# Side-chain replacements in an antibody Fv directed at anthranilate phosphoribosyltransferase

The target is anthranilate phosphoribosyltransferase from an unclassified Shewanella, possibly a single domain of it.

Target sequence: MTELILDGMTINERLFTLGLMEKFDCAIREHDREVAVSLLVKAKLTEAQASETVAVIFQNSEKYGF

Starting Fv, with heavy (HC) and light (LC) chains each numbered sequentially: VH: QVQLQESGPGLVKPSETLSLTCTVSGGSISSRDYGWGWIRQPPGKGLEWIGSILYNGRTYYNPSLKSRVTISVDTSKNQFSLKMNSMTAADTAVYYCARQYLLYVGEDLLLPPSYLDYWGQGTLVTVSS VL: QSALTQPPSVSGAPGQRVAISCTGSSADIFARRNVHWYQQLPRTAPKLLIYGNSERPSGVPDRFSGSQSGTSASLVITGLQPEDEADYFCQSLIVYRNITVFGTGTKVTVL

This is the structural model for those sequences.
Amino acid sequence: MTELILDGMTINERLFTLGLMEKFDCAIREHDREVAVSLLVKAKLTEAQASETVAVIFQNSEKYGF
Amino acid sequence: QVQLQESGPGLVKPSETLSLTCTVSGGSISSRDYGWGWIRQPPGKGLEWIGSILYNGRTYYNPSLKSRVTISVDTSKNQFSLKMNSMTAADTAVYYCARQYLLYVGEDLLLPPSYLDYWGQGTLVTVSS
Amino acid sequence: QSALTQPPSVSGAPGQRVAISCTGSSADIFARRNVHWYQQLPRTAPKLLIYGNSERPSGVPDRFSGSQSGTSASLVITGLQPEDEADYFCQSLIVYRNITVFGTGTKVTVL
């Protein structure tokens, strides 16, 4: 079984590697916190890291390009 | 108030290594908000990004130059540096250092480098026999 | 293939409007509102002019504006003034590779 190496990647690199970037961007623009968090967990963030990341993005989405 | 200044030799012989240093004043090179980049511009031509070093020490390089470029930081001197091996006449250019605004989220999870908000004045490097 | 394509030159009379296009090979190079513009006056370093597609740093006049749609971004200068004569570069980031890409550059001439 081939293991994807995500360590050292930025969030955007991980999402692209896993084919999740468009789904994540859509979830952010729709303000779907649960889906956005779940996608980051698939990208090997802990649930706490994913929740904090999504919360920060929602507070200032223009800053992060959304 | 942040200022960046390039220093190094203006003349390099073919096949030798270019070594440039950028000194940062009015701000800390260790700030989590910023990365530090090198850009060059051949006379009369456009801008070419060489590479960047982020606050956490990660480097990213232009794929066309990656095999011969190393960027490093010296936090005790508030400086970052460029080394580029195997110089040729095609490498003659004005070399700029620049500060790169970083998008930071979470516990040190970085988004990619964004835009270059402060630039040094540039230093001409000529590769000539 | 990483360059962003810009027209080599545009020109206008004082007071006129000029527009500079910045075209990528695909829409994903402009993902995340990730287009920035730089002004380079003769024999000087580039200066940040527009970031995040359309945001102006402090001190940049509102006659400079930016936008992005699909595979193209645009910088518009209204009320063209002689001091606007410069080279203009767009810049984007290939976010999934963290590769910075500049446009080919546009010389603006004020007639």

All structures and binding outcomes described here are computed predictions rather than measurements.

## Trial 1. HC L103N

On this prediction, HC L103N would make binding no different. In the starting design, this CDR-H3 leucine lies against target K63 and Y64, and asparagine retains only the Y64 contact. The K63 contact therefore seems dispensable, and the starting design remains the incumbent.

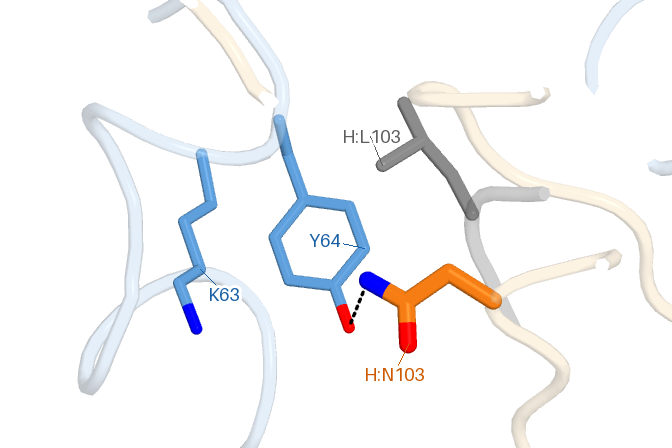
HC L103N beside target K63 and Y64, with the old side chain in gray, the new one in orange and target residues in blue. These views use one predicted model apiece and draw its polar contacts as dashes; only those that persist from model to model count as bonds in the text.

## Trial 2. LC R32Q

In the presence of LC R32Q, predicted binding to the target appears diminished. The CDR-L1 arginine forms a salt bridge with target D25, hydrogen-bonds to N12 and rests against G65 and F66. The variant cannot be placed reliably on the target, so its contacts are unknown. Glutamine can hydrogen-bond but lacks the charge and reach of arginine, which may account for the loss.

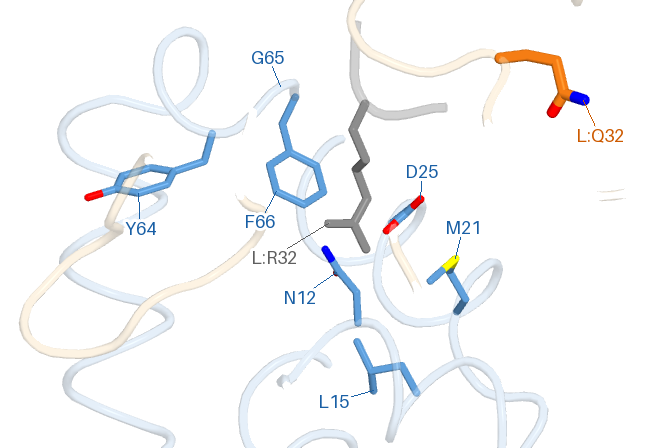
LC R32Q superimposed on the incumbent's pose, near target N12, D25, G65 and F66.

## Trial 3. LC Y96T

With LC Y96T in place, the binder is expected to bind the target about as well as before. Both tyrosine and threonine at this CDR-L3 position touch target F16, and the variant adds a contact between HC V105 and target E52. An aromatic ring does not appear essential here, but the replacement offers no advantage and is not retained.

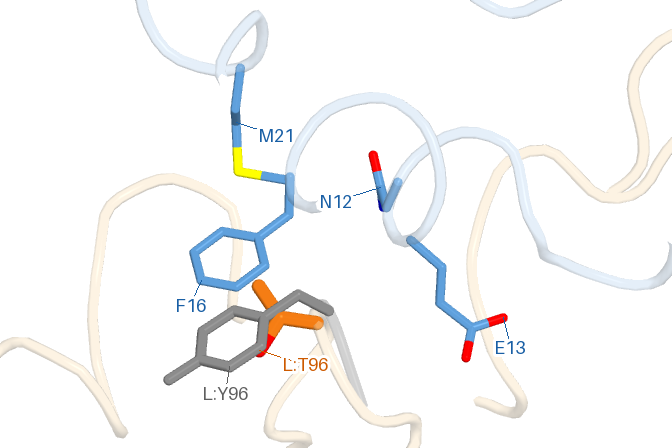
LC Y96T with target N12, E13, F16 and M21.

## Trial 4. LC R32H

Computed binding worsens with LC R32H in the binder. No dependable pose emerges to show what becomes of the arginine's bonds to target N12 and D25. Histidine is shorter and mostly uncharged at neutral pH, so it is probably a poor substitute opposite an aspartate.

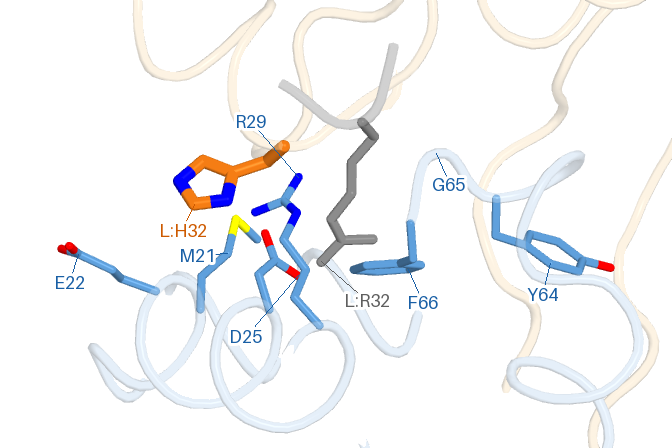
LC R32H with nearby target residues including M21, D25, G65 and F66.

## Trial 5. HC R58P

With HC R58P, the modelled affinity of the binder for the target stays about where it was. The CDR-H2 arginine lies against target G8 and hydrogen-bonds to its backbone, whereas proline makes no persistent contact. The G8 interaction apparently contributes little in this design, and the incumbent stands.

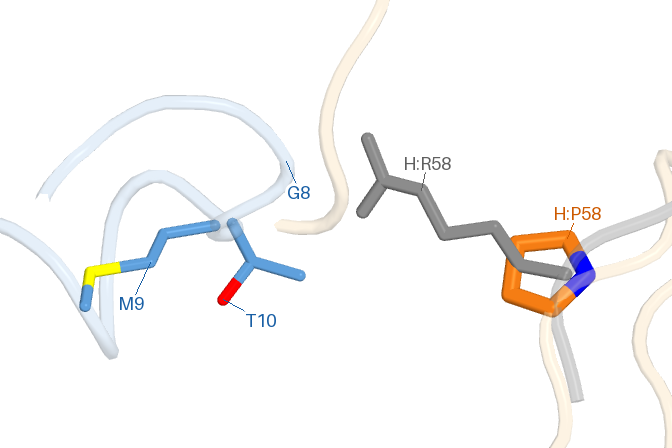
HC R58P beside target G8, M9 and T10.

## Trial 6. LC R32V

The predicted interaction of the LC R32V variant loses strength against the incumbent. Its placement on the target is again uncertain, but a valine side chain can supply neither the salt bridge to target D25 nor the hydrogen bond to N12. An amide, an imidazole and a small hydrocarbon all fall short, suggesting that this site prefers a long, positively charged side chain.

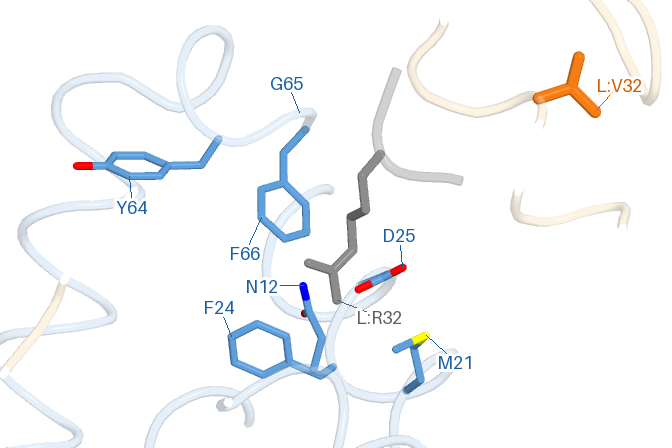
LC R32V superimposed on the incumbent's pose, near target N12, M21, D25 and F66.

## Trial 7. HC P112N

On this prediction, HC P112N would make binding much stronger. The CDR-H3 proline only grazes target N12, while asparagine hydrogen-bonds to it. Nearby, HC L110 gains a main-chain hydrogen bond with target I11, and HC L109 meets target Q49. HC R58 gains contact with target M9 and gives up its bond to the G8 backbone.

The benefit may come both from the new amide and from releasing proline's constraint on the loop, which could let its backbone pair with the target's. HC P112N is carried forward in the new incumbent.

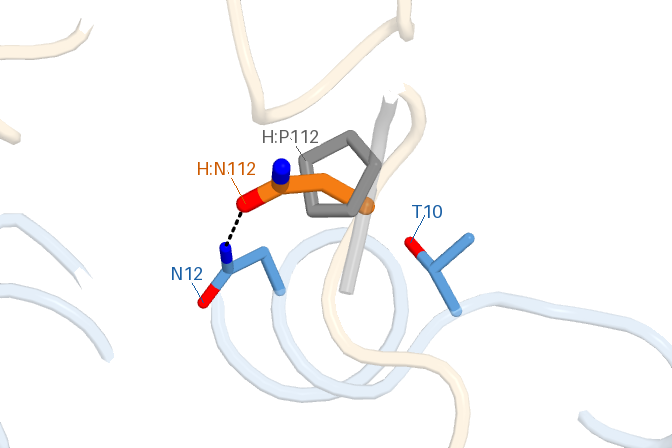
HC P112N with target T10 and N12.

## Trial 8. HC L109I

In the presence of HC L109I, modelled binding appears enhanced. In the incumbent, this CDR-H3 leucine contacts target Q49; isoleucine keeps that contact and also reaches I11 and L45. Moving the branch closer to the backbone seems to fit this hydrophobic patch better, enough to outweigh a lost main-chain hydrogen bond between HC L111 and target N12. The incumbent becomes HC L109I + HC P112N.

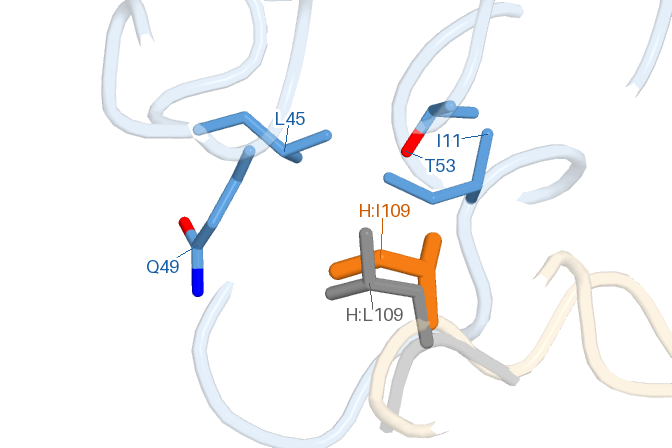
HC L109I with target I11, L45, Q49 and T53.

## Trial 9. HC R58I

With HC R58I in place, the binder is expected to bind the target less well. The arginine now forms a salt bridge with target E13, hydrogen-bonds to the D7 backbone and lies along G8 and M9. Isoleucine merely brushes G8. Loss of the polar contacts is a possible cause, and recovery of the main-chain bond between HC L111 and target N12 does not compensate.

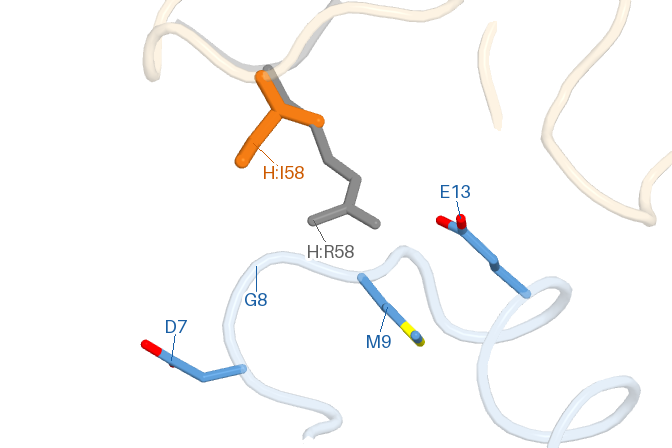
HC R58I with target D7, G8, M9 and E13.

## Trial 10. HC L103D

Computed binding worsens with HC L103D. Leucine rests against target Y64, whereas aspartate holds no lasting contact, although neighbouring HC Y104 gains a backbone hydrogen bond to that tyrosine. The similarly sized asparagine keeps the Y64 contact and is tolerated in trial 1, so the penalty may reflect placing a charge beside the aromatic ring.

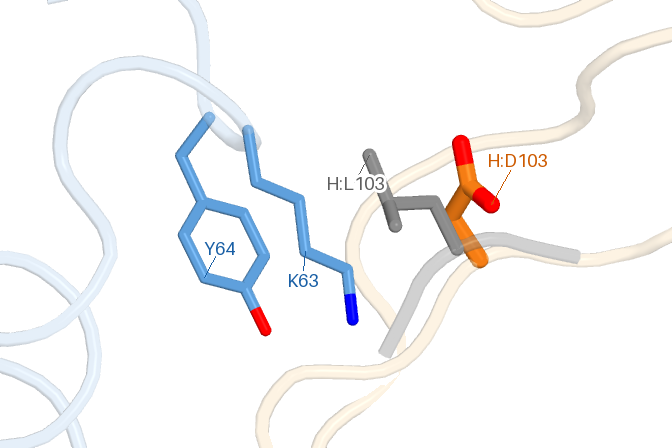
HC L103D beside target K63 and Y64.

## Trial 11. HC N112T

With HC N112T, the predicted affinity is essentially unchanged. Threonine loses the hydrogen bond to target N12 and only skims T10 and N12, while LC R32 gains packing against target N12. This tolerance suggests that the gain in trial 7 owes something to removing proline, and not solely to the asparagine's bond. The incumbent keeps HC N112.

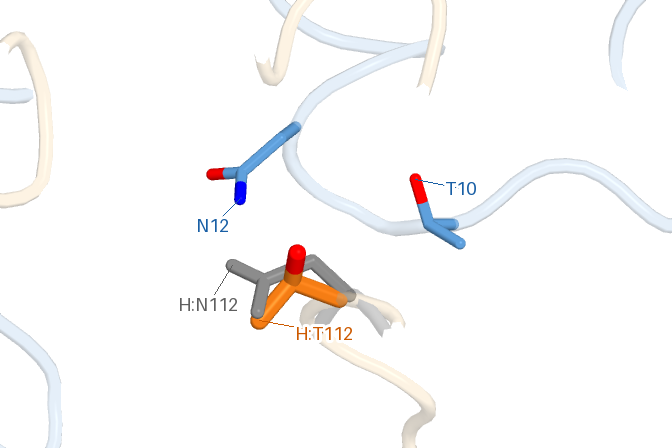
HC N112T with target T10 and N12.

## Trial 12. HC L110F

The modelled interaction of the HC L110F variant is weaker than that of the incumbent. Either residue at this CDR-H3 position contacts target T10 and makes the main-chain hydrogen bond with I11. The losses lie elsewhere: HC L111 no longer packs against target N12, and LC N98 loses its hydrogen bond to target T10. The bulkier ring may be disturbing its neighbours.

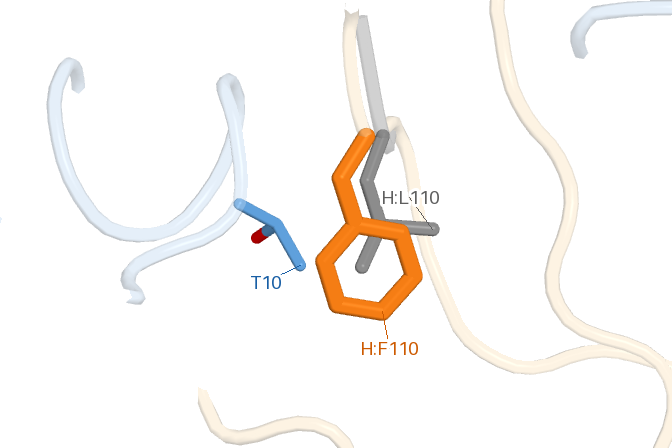
HC L110F beside target T10.

## Trial 13. LC N98D

On this prediction, LC N98D would leave binding much the same. The CDR-L3 asparagine hydrogen-bonds to target T10 and E13; aspartate keeps the T10 bond but brings a negative charge close to E13. HC R58 also loses its contacts with target D7 and G8, while HC L111 regains its main-chain bond with target N12. These changes may offset one another, and the replacement is not retained.

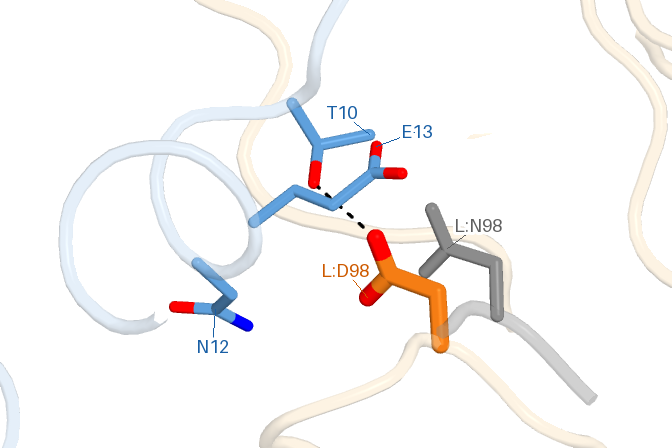
LC N98D with target T10, N12 and E13.

## Trial 14. HC L110P

In the presence of HC L110P, predicted binding appears enhanced. Proline preserves the leucine's contact with target T10 and the main-chain bond with I11. Around it, HC N56 gains a hydrogen bond to the target G8 backbone, HC D108 gains one to target Q49, and HC I109 exchanges contact with target Q49 for T10. HC R58 lets go of target D7 and G8.

Because the direct contacts at HC 110 are unchanged, proline plausibly acts by holding the loop in a favourable shape, with its carbonyl still free to accept a hydrogen bond. The incumbent becomes HC L109I + HC L110P + HC P112N.

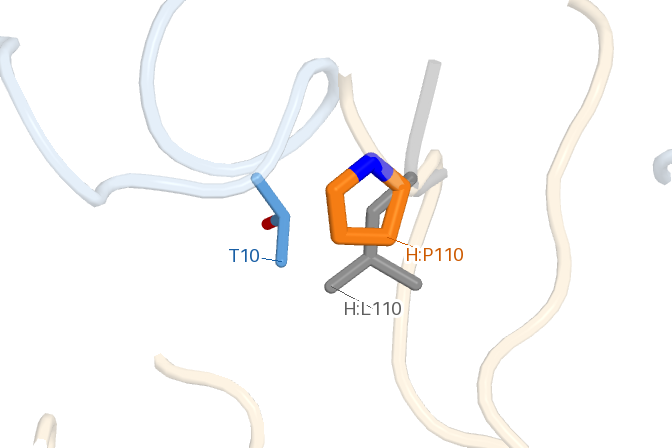
HC L110P beside target T10.

## Trial 15. LC V95N

With LC V95N in place, the binder is expected to bind about equally well. Valine and asparagine at this CDR-L3 position both sit against target N12, and the amide adds no hydrogen bond. LC R32 loses contact with target M21 at no evident cost. The incumbent is unchanged.

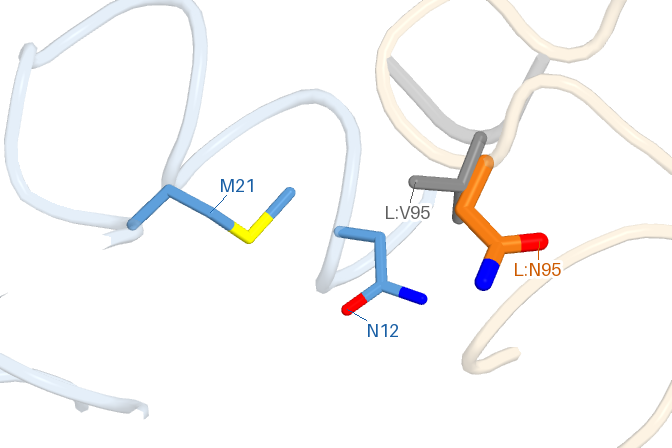
LC V95N with target N12 and M21.

## Trial 16. HC R58P

Computed binding holds steady when HC R58P is made in the current incumbent. Arginine's salt bridge with target E13 and contact with M9 give way to a proline contact with G8. HC N56 also loses its bond to target G8, and LC R32 its packing against target D25.

The contacts do not explain why these losses are tolerated. Proline is neutral here and in trial 5, so the isoleucine penalty in trial 9 may depend on that side chain or that background. Arginine is kept.

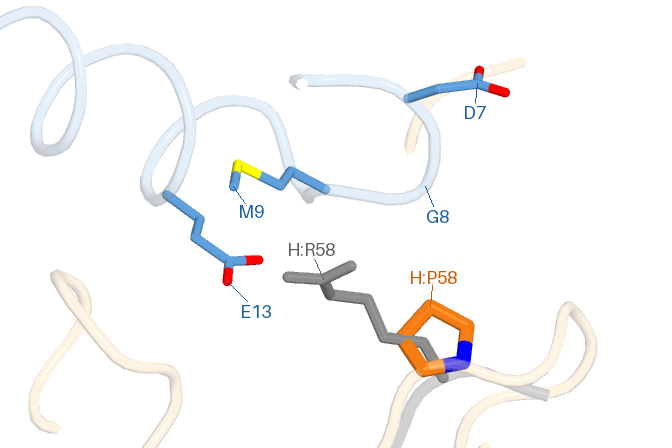
HC R58P with target D7, G8, M9 and E13.

## Trial 17. HC N112I

With HC N112I, the modelled affinity falls. Isoleucine touches target N12, but its side chain cannot hydrogen-bond to it. LC R32 loses packing against target M21 and D25, and LC V95 against target N12. New contacts from HC R58, HC L111 and LC R33 to target G8, F66 and K63, respectively, do not make up the difference. Given the tolerance of threonine, a small polar residue seems to suit this position better than a hydrophobic one.

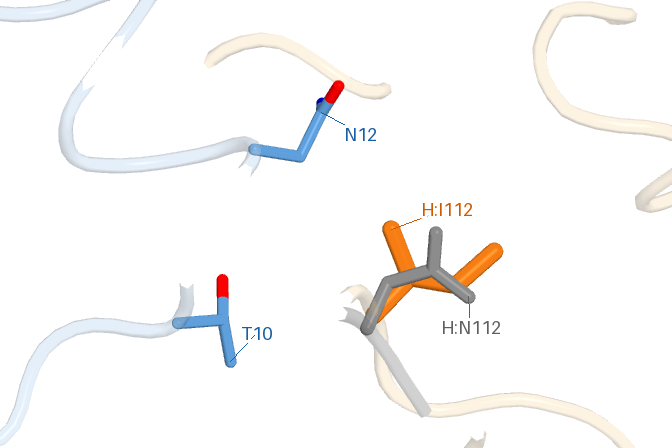
HC N112I with target T10 and N12.

## Trial 18. HC I109R

The predicted interaction of the HC I109R variant loses a great deal of strength against the incumbent. Isoleucine nestles among target T10, I11, R14 and L45, while arginine retains only I11 and L45. The binder shifts on the target, HC D108 loses its bond to target Q49, and LC R32 loses contact with target M21. A long cation probably fits poorly in a largely hydrophobic site bordered by target R14.

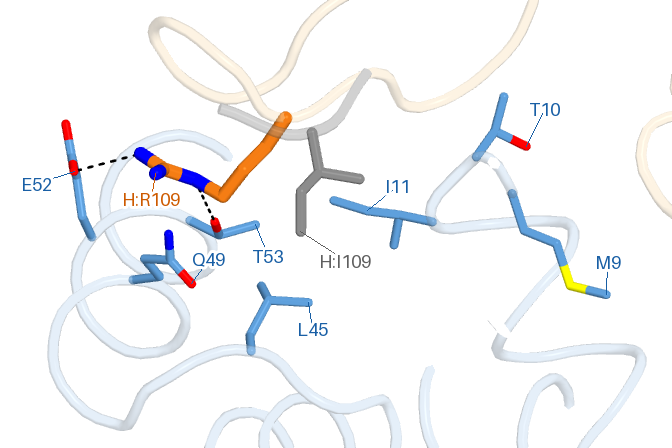
HC I109R with nearby target residues including T10, I11, L45 and Q49.

## Final design and interface preferences

The best design is HC L109I + HC L110P + HC P112N, which is predicted to bind far better than the starting Fv and has a confidently modelled interface.

Final sequence: VH: QVQLQESGPGLVKPSETLSLTCTVSGGSISSRDYGWGWIRQPPGKGLEWIGSILYNGRTYYNPSLKSRVTISVDTSKNQFSLKMNSMTAADTAVYYCARQYLLYVGEDIPLNPSYLDYWGQGTLVTVSS VL: QSALTQPPSVSGAPGQRVAISCTGSSADIFARRNVHWYQQLPRTAPKLLIYGNSERPSGVPDRFSGSQSGTSASLVITGLQPEDEADYFCQSLIVYRNITVFGTGTKVTVL

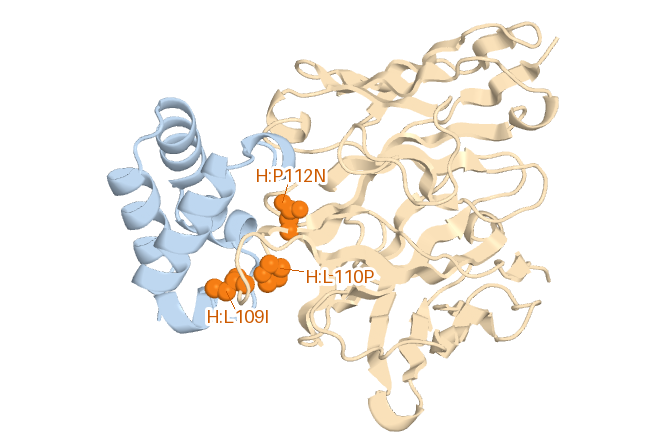
The final complex, with the target in pale blue, the binder in pale orange and the side chains of HC L109I + HC L110P + HC P112N as orange spheres.

The predictions favour a CDR-H3 whose backbone pairs with target I11 and N12 through HC 110 and HC 111. The preferred side chains are isoleucine at HC 109 against target I11 and L45, proline at HC 110 over target T10, and asparagine or threonine at HC 112 beside target N12. They also favour arginine at LC 32, opposite target D25, and an uncharged residue at HC 103 against target Y64. HC V105 and HC L111 add hydrophobic contacts, although neither is varied here.

LC 95, LC 96 and LC 98 each tolerate the one replacement tried, and HC 58 accepts proline but fares worse with isoleucine. The predictions argue most strongly against arginine at HC 109 and proline at HC 112. They also disfavour phenylalanine at HC 110, isoleucine at HC 112, aspartate at HC 103 and removal of the long cationic side chain at LC 32.